# Changing a nanobody against an M67 family metallopeptidase

The surface covered by this nanobody, on an M67 family metallopeptidase from Gemmatimonadota, combined a loop rich in aromatic residues with a helix bearing charged side chains, and extended onto a further loop. All effects on binding described here, like the structures behind them, came from computational prediction rather than laboratory tests.

Target sequence: MRIPASAFELIRGETERAYPHECCGALLGRLRDGAAREVVRVVPLANARASERERRYLIEPGTIRALDEQARADGLEILGFYHSHPEHAPLPSAFDGEHAWPWYTYLIVAVRNGVAGEARAWVLAGDRTRFQAEELVILQEAT

Starting nanobody: EVQLVESGGGLVQAGGSLRLSCVASGITDGLYNAAWYRQPPGNERDWVATIIFQRKQYADSVKGRFTVSRDNAKNTLYLQMNSLEPEDTATYYCWDRERKIWGQGTLVTVSS

This is the structural model for those sequences.
């Protein structure tokens, strides 16, 4: 997944503001040559499980369908989602594996003591047997 | 209660085609996260295809031959199977991932 540095910093800022809770959102963009995923827009989304003591991210399917319609109107598509892991590594949890949708990129941002740390990108296999690491490329923008 | 009912199985010669249907009853928000699995005689259940919103994925063994699709107005998932081979002989199951329910299956037999 290729993401502009400005968009990546917006995600990191949100993960810090939401700490100690999980946040989530959608990654909109375009498929490029060799099915490379190029992020154009970041859309923060409401987390459906915000009331849990040990909070877990969850996005309602109806929200995704509506966002997908809006994205297509702008010539974009949903490439994936991001969420934060407060005090945990940027690795898919059992909860992530239970609730993830195959094909989409899951960008996970670790947040330790309110500071955004390492981020990793993952894709759940179509048979749901495992997550595969996806290369994450932060695009430097012209100064 | 949600129920899934598969149909369209039967006996077909190698190289032939079948279209399987999976009708869901008691749903209000559609089959947006659904899959086809198959169980060959004497073997475990294997993944065949998945449909998630607008995305489709296929097992390598069926790519280019099988197509998954959905009609939301009819709450129906389809599996179009072309260029059938004897190795495709199995009971085919519909799976709703969000509700964690299986259909009862439909038998497909491909003769050489």
């Amino acid at each position: 997944m290729r993401i502009p540095a400005s968009a990546f910093e917006l995600i990191r800022g949100e993960t810090e503001r939401a700490y100690p809770h999980e946040c989530c959102g959608a990654l909109l963009g375009r498929l490029r040559d060799g099915a490379a995923r190029e992020v154009v827009r970041v859309v923060p989304l409401a987390n459906a499980r915000a009331s849990e003591r040990e909070r877990r991210y969850l996005i309602e399917p109806g929200t995704i369908r509506a966002l997908d319609e809006q994205a297509r109107a702008d010539g974009l598509e949903i490439l994936g989602f991001y969420h934060s892991h407060p005090e945990h590594a940027p690795l898919p949890s059992a909860f992530d594996g239970e609730h993830a949708w195959p094909w989409y990129t899951y960008l996970i941002v670790a947040v330790r003591n309110g500071v955004a740390g390492e981020a990793r990108a993952w894709v759940l296999a179509g048979d749901r047997t495992r997550f595969q690491a996806e290369e994450l490329v932060i695009l430097q923008e012209a100064t | 209660e949600v129920q899934l009912v598969e149909s369209g199985g039967g006996l077909v010669q190698a190289g032939g085609s079948l279209r399987l249907s999976c009708v869901a009853s008691g749903i209000t928000d559609g089959l947006y996260n659904a899959a086809w699995y198959r169980q060959p005689p004497g073997n475990e259940r294997d993944w065949v295809a998945t449909i998630i919103f607008q995305r489709k994925q296929y097992a390598d063994s069926v790519k280019g031959r099988f197509t998954v699709s959905r009609d939301n107005a009819k709450n129906t998932l389809y599996l179009q199977m072309n260029s059938l081979e004897p190795e495709d002989t199995a009971t085919y199951y519909c799976w709703d991932r969000e509700r964690k329910i299986w259909g009862q299956g439909t038998l497909v037999t491909v003769s050489s």

Residues are numbered sequentially along each chain, not by an antibody scheme. In the starting model, the binder's CDR2 loop lay against the target's aromatic loop, Trp101 to Tyr104, and its helix around Arg65. CDR1 touched target Pro61, CDR3 reached target Glu98, Trp101 and Arg128, and the binder's framework Trp47 rested on target Gly126 and Asp127. This design was the first running best.

1. The predicted effect of Glu98Arg, in CDR3, on binding was detrimental. The binder's Glu98 had formed a hydrogen bond with target Trp101, and the variant could not be placed on the target with confidence. A carboxylate can accept a hydrogen bond from tryptophan, whereas the longer, positive arginine side chain is a donor, which may explain the decline. The starting design was kept.

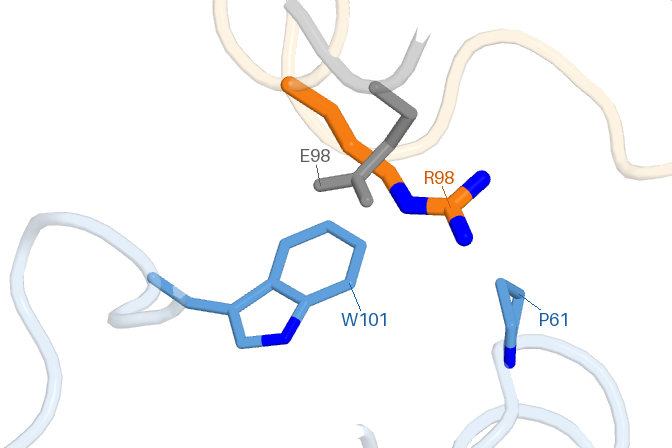
Glu98Arg is shown near target Pro61 and Trp101, with the old side chain gray, the new one orange and the target's residues blue. Only one of the repeated predictions is pictured each time, with dashes for its possible hydrogen bonds; only those that persist from model to model count as bonds in the text.

2. Through Tyr32Thr, Arg55Asn and Lys100Met the binder was modified in every CDR, and its predicted affinity fell. Binder Tyr32 had rested on target Pro61, while binder Arg55 and Lys100 had formed salt bridges with target Glu77 and Glu98, respectively. Neutral replacements could not preserve those charge pairs, but no reliable pose emerged and no single change could be blamed. All were dropped.

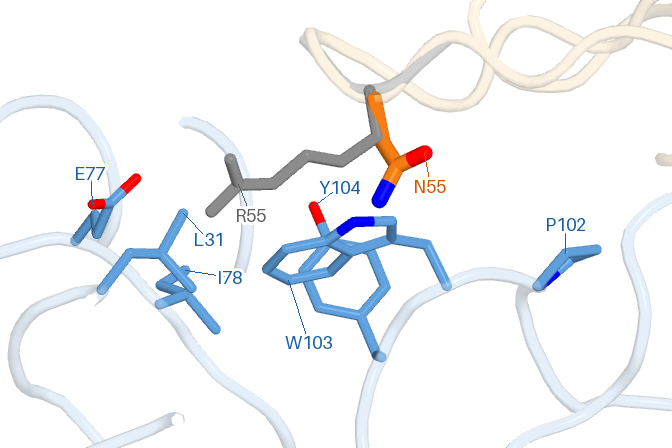
Arg55Asn is shown near target Glu77, Ile78, Trp103 and Tyr104, with the variant laid onto the earlier design's pose.

3. Phe53Leu, in CDR2, greatly improved predicted affinity for the target. The phenylalanine had lain against target Pro61, Ile64, Arg65, Trp101 and Tyr104, whereas leucine touched Arg65, Asp68 and Trp101. Elsewhere, binder Asp29 gained a salt bridge with target Arg65 and binder Glu98 reached target Pro61, although binder Thr50 and Arg55 lost hydrogen bonds to the target's backbone. The smaller, still hydrophobic side chain may have let neighboring loops settle against the helix. This variant became the running best.

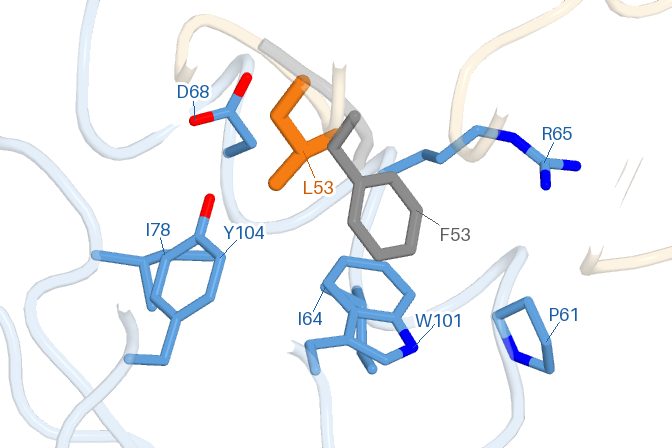
Phe53Leu is shown among target Pro61, Ile64, Arg65, Asp68, Trp101 and Tyr104.

4. The computed effect of Tyr32Asp, in CDR1, on binding was strongly detrimental. In the running best, binder Tyr32 leaned on target Arg65, and aspartate turned that contact into a salt bridge. However, binder Asp29 exchanged its own bridge to that arginine for a backbone hydrogen bond, and binder Arg55 left target Tyr104. The charge pair had thus only moved, which perhaps did not repay the lost packing in this setting. The change was not kept.

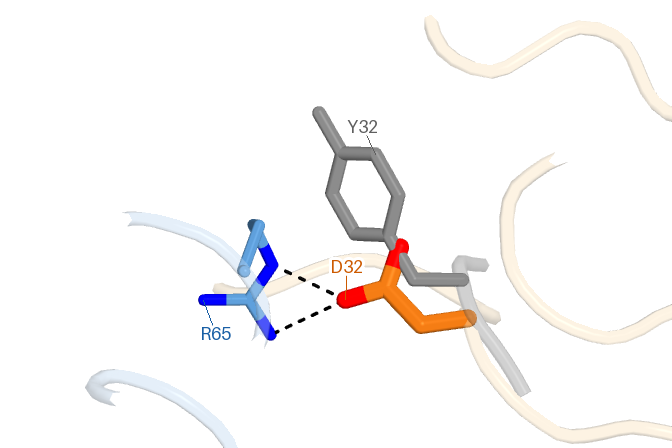
Tyr32Asp is shown beside target Arg65.

5. With Ile52Val and Arg55Phe in CDR2 and Arg97Tyr in CDR3, the binder's modelled affinity held about steady. The pose shifted, and binder position 52 moved from target Trp101 and Pro102 to Trp103 and Tyr104. The arginines' salt bridges to target Glu77 and Glu98 disappeared, while the new phenylalanine met target Leu31 and Trp103, and the tyrosine met target Trp101, Pro102 and Arg128. New packing seemed to offset the lost polar contacts, and the running best stood.

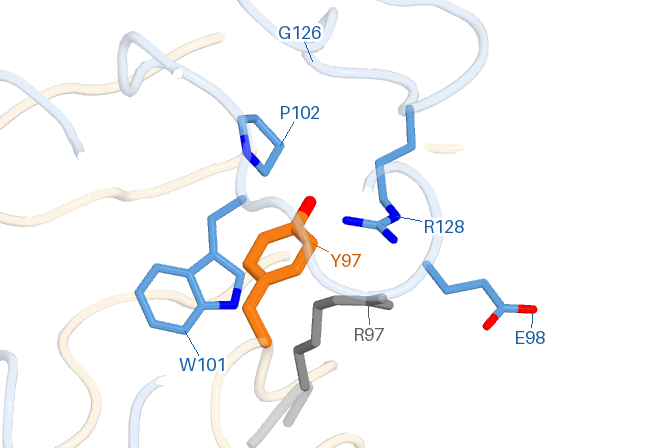
Arg97Tyr is shown with target Glu98, Trp101, Pro102 and Arg128.

6. Leu53Val sharply weakened predicted affinity for the target. Valine still touched target Asp68 and Trp101 but no longer reached Arg65. Binder Asp29 also lost its salt bridge to that arginine, and new hydrogen bonds from binder Ile52 and Gln54 evidently did not compensate. Valine is shorter than leucine and branches closer to the backbone, so it probably filled the space less well. Leucine stayed.

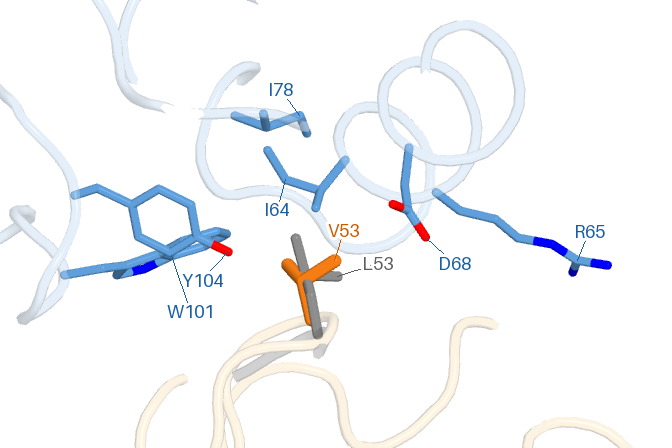
Leu53Val is shown among target Ile64, Arg65, Asp68 and Trp101.

7. The predicted effect of Arg97Met on binding was roughly neutral. Binder Arg97 had formed a salt bridge with target Glu98 and a hydrogen bond to its backbone, but it also lay against the similarly charged target Arg128. Methionine gave up these contacts and rested on target Pro102. Losing an attraction and a repulsion together may have left little net difference. The change was not carried forward.

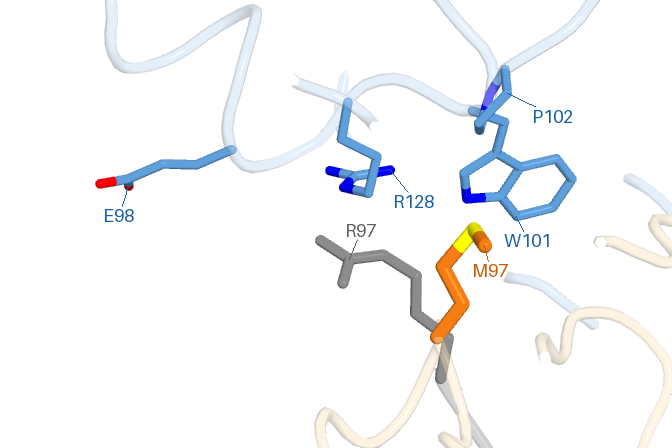
Arg97Met is shown near target Glu98, Trp101, Pro102 and Arg128.

8. When the binder was modified through Arg97Tyr alone, its expected affinity stayed about level. The ring lay against target Pro102 and Arg128, without the arginine's bonds to target Glu98. As with methionine, binder Asn33 gained contact with target Trp101. Position 97 therefore appeared able to trade charge pairing for packing, and the running best kept its arginine.

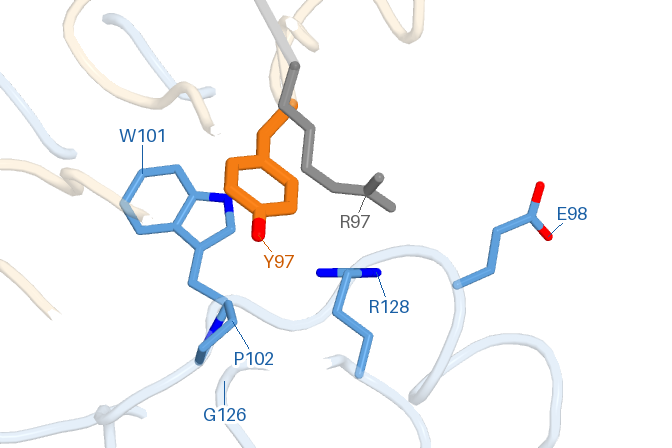
Arg97Tyr is shown beside target Glu98, Pro102, Gly126 and Arg128.

9. Leu53His greatly weakened computed affinity for the target. Leucine had nestled against target Arg65, Asp68 and Trp101, but the histidine variant gave no dependable pose to compare. A rigid polar ring may have been a poor match for a space that suited an aliphatic side chain. The change was discarded.

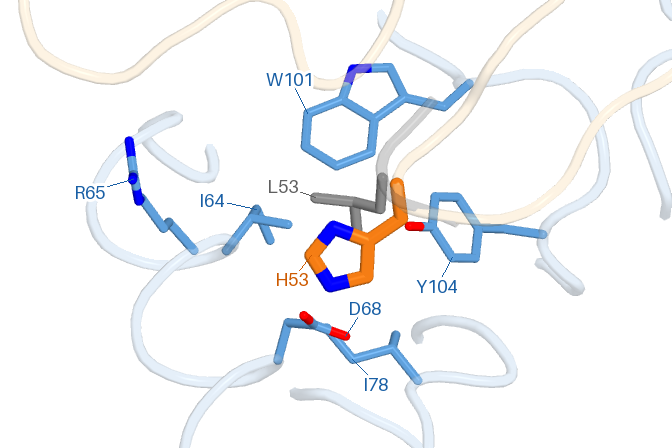
Leu53His is shown with target Arg65, Asp68, Trp101 and Tyr104.

10. The joint effect of Tyr32Lys, Thr50His and Leu53Val on predicted binding was detrimental. In a shifted pose, the lysine put a positive charge near target Arg65, and binder Asp29 lost its salt bridge there. Binder position 50, in CDR2, went from grazing target Gly126 to lying on Tyr104, while the valine touched target Ile64 and Arg65 but not Asp68 or Trp101. Charge repulsion was a plausible cost, although valine had already fared badly alone. None of the changes was kept.

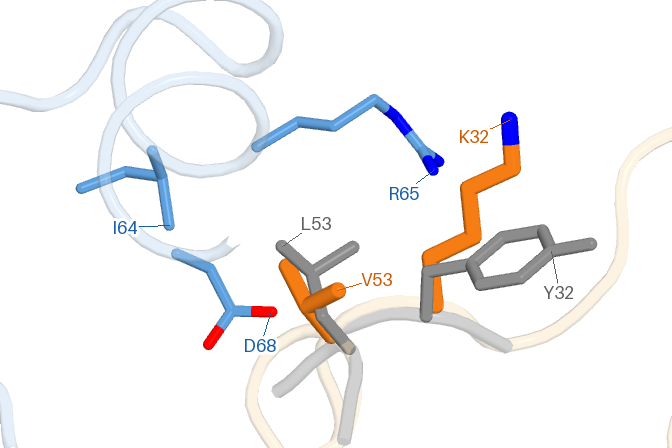
Leu53Val and Tyr32Lys are shown near target Ile64, Arg65 and Asp68, with the old binder laid onto the new pose.

11. Through Tyr32Thr, Leu53Met and Arg55Ile the binder was modified again, and its predicted affinity fell steeply. Binder Tyr32 and Leu53 had both touched target Arg65, and binder Arg55 had paired with target Glu77 while lying along Trp103 and Tyr104. The variant's placement was too uncertain for contacts to explain the result. The running best still carried only Phe53Leu.

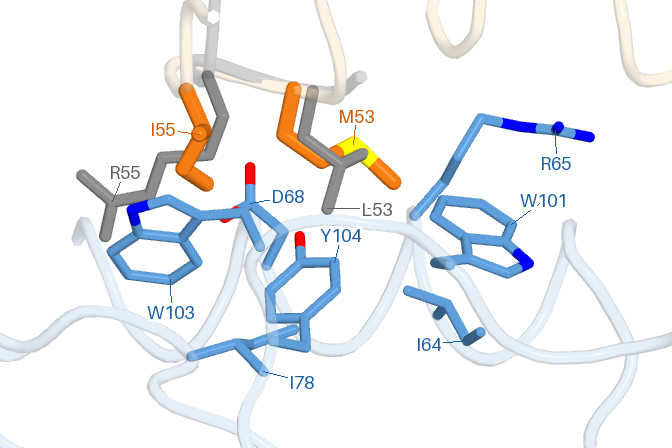
Leu53Met and Arg55Ile are shown among target Arg65, Asp68, Trp101, Trp103 and Tyr104.

12. Tyr32Asp, Ile52Val and Arg55His together greatly improved predicted affinity for the target. Binder Asp32 took over the salt bridge to target Arg65 from binder Asp29, as in trial 4, but now also touched target Trp101. Valine kept isoleucine's contacts with target Trp101 and Pro102 and added Tyr104. Histidine gave up the bridge to target Glu77 but stayed against Trp103 and Tyr104, whose aromatic side chains can suit a flat ring. Binder Trp47 also gained a hydrogen bond to the backbone of target Gly126. Since Tyr32Asp alone had fared badly, the smaller CDR2 side chains may have allowed a fit that accommodated it, though no single change could be credited. All three entered the new running best.

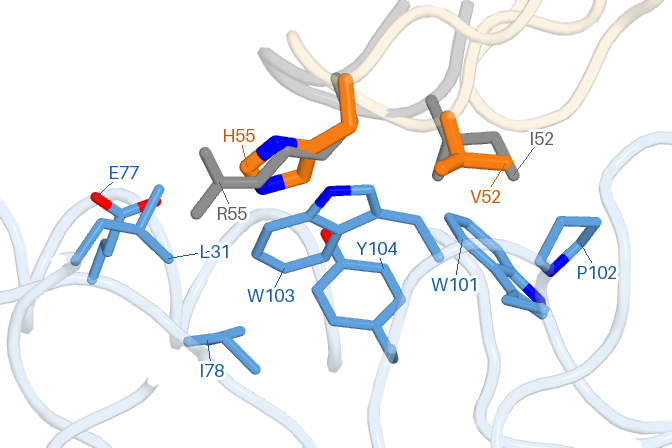
Arg55His and Ile52Val are shown with target Glu77, Trp101, Pro102, Trp103 and Tyr104.

13. The modelled effect of Asn33Ala, His55Arg and Arg97Met on binding was about neutral. In CDR1, alanine touched target Trp101 as asparagine had. The restored arginine regained target Glu77 and the backbone of Ile78, but came close to the positive target Arg72. Methionine exchanged the bonds to target Glu98 for contact with Trp101 and Pro102. Gains and losses apparently balanced, and the running best was unchanged.

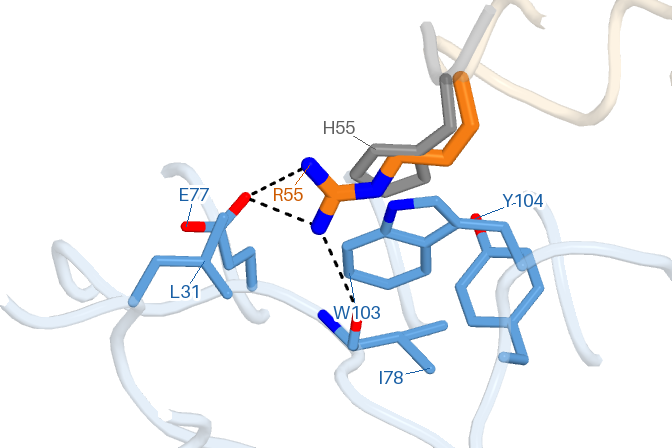
His55Arg is shown near target Glu77, Ile78, Trp103 and Tyr104.

14. With Leu53Phe, His55Lys and Arg97Lys, the binder's predicted affinity fell. Phenylalanine recovered its broad starting contacts, binder Lys55 paired with target Glu77, and binder Lys97 bonded to the backbone of target Glu98 and His99 without arginine's salt bridge. Meanwhile, binder Asp32 and Glu98 lost their packing against target Trp101. The bulkier ring may have kept them away, in keeping with trial 3, but the lysines could also have contributed. The changes were dropped.

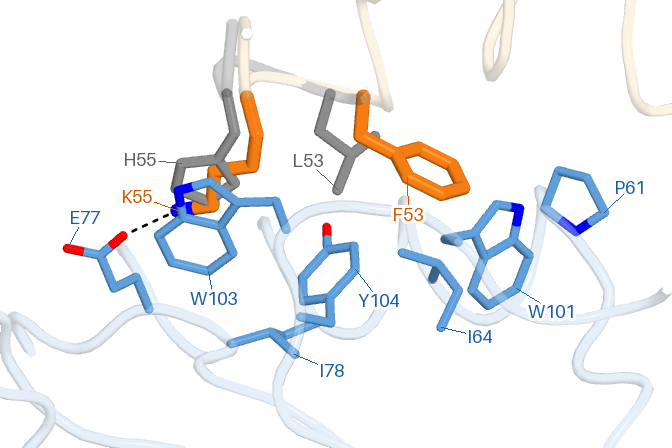
Leu53Phe and His55Lys are shown among target Pro61, Ile64, Glu77, Trp101, Trp103 and Tyr104.

15. Val52Leu, His55Met and Gln57Ile, all in CDR2, severely weakened predicted affinity for the target. The replaced residues had together covered target Trp101 to Tyr104, with binder Gln57 also touching target Gly126. No trustworthy pose was found, so the cause remained unclear, but extra hydrophobicity was evidently not enough to suit this aromatic patch. The running best was retained.

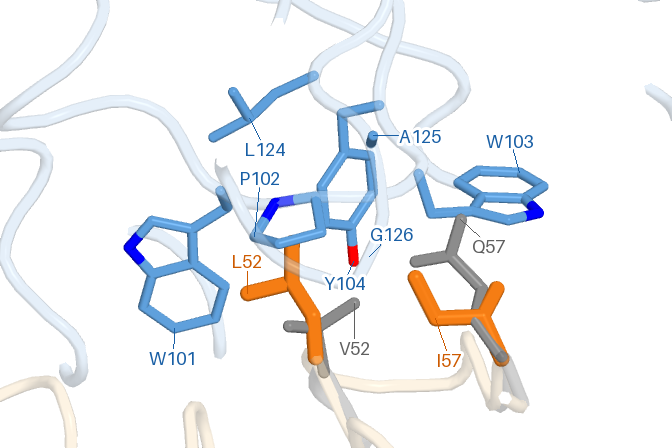
Gln57Ile and Val52Leu are shown near target Trp101 to Tyr104 and Gly126, with the variant laid onto the earlier design's pose.

The best design overall came from trial 12. It carried Tyr32Asp, Ile52Val, Phe53Leu and Arg55His, had a confidently modelled interface, and was predicted to bind far better than the start.

Final nanobody: EVQLVESGGGLVQAGGSLRLSCVASGITDGLDNAAWYRQPPGNERDWVATIVLQHKQYADSVKGRFTVSRDNAKNTLYLQMNSLEPEDTATYYCWDRERKIWGQGTLVTVSS

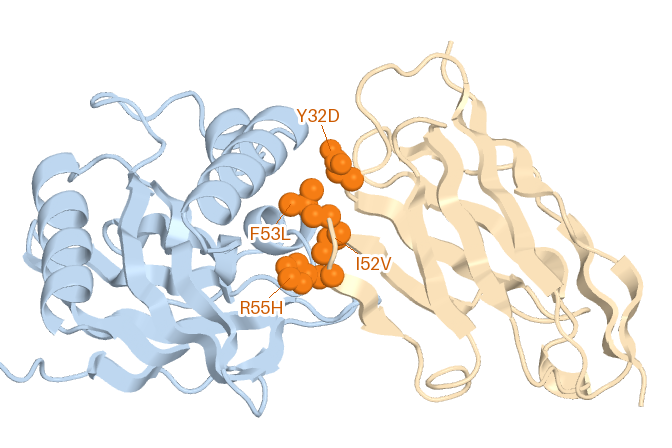
The whole final complex is shown with the target pale blue, the binder pale orange and the side chains that differ from the start as orange spheres.

The predictions favored a binder that fitted compact CDR2 side chains around the target's Trp101 to Tyr104 loop. The clearest preference was for leucine at binder position 53, where phenylalanine, valine and histidine all did much worse. Binder Val52 and His55 on that loop, with Asp32 facing target Arg65, were favored as a set, although the aspartate alone was not. Around them, binder Trp47 and Thr50 held the backbone of target Gly126, binder Glu98 bonded to target Trp101, and binder Arg97 and Lys100 paired with target Glu98. Position 97 was tolerant, accepting methionine or tyrosine about as well as arginine. The predictions argued against arginine at binder position 98 and, less certainly because the changes came in groups, against a positive charge facing target Arg65 or a wholesale hydrophobic replacement of binder positions 52, 55 and 57.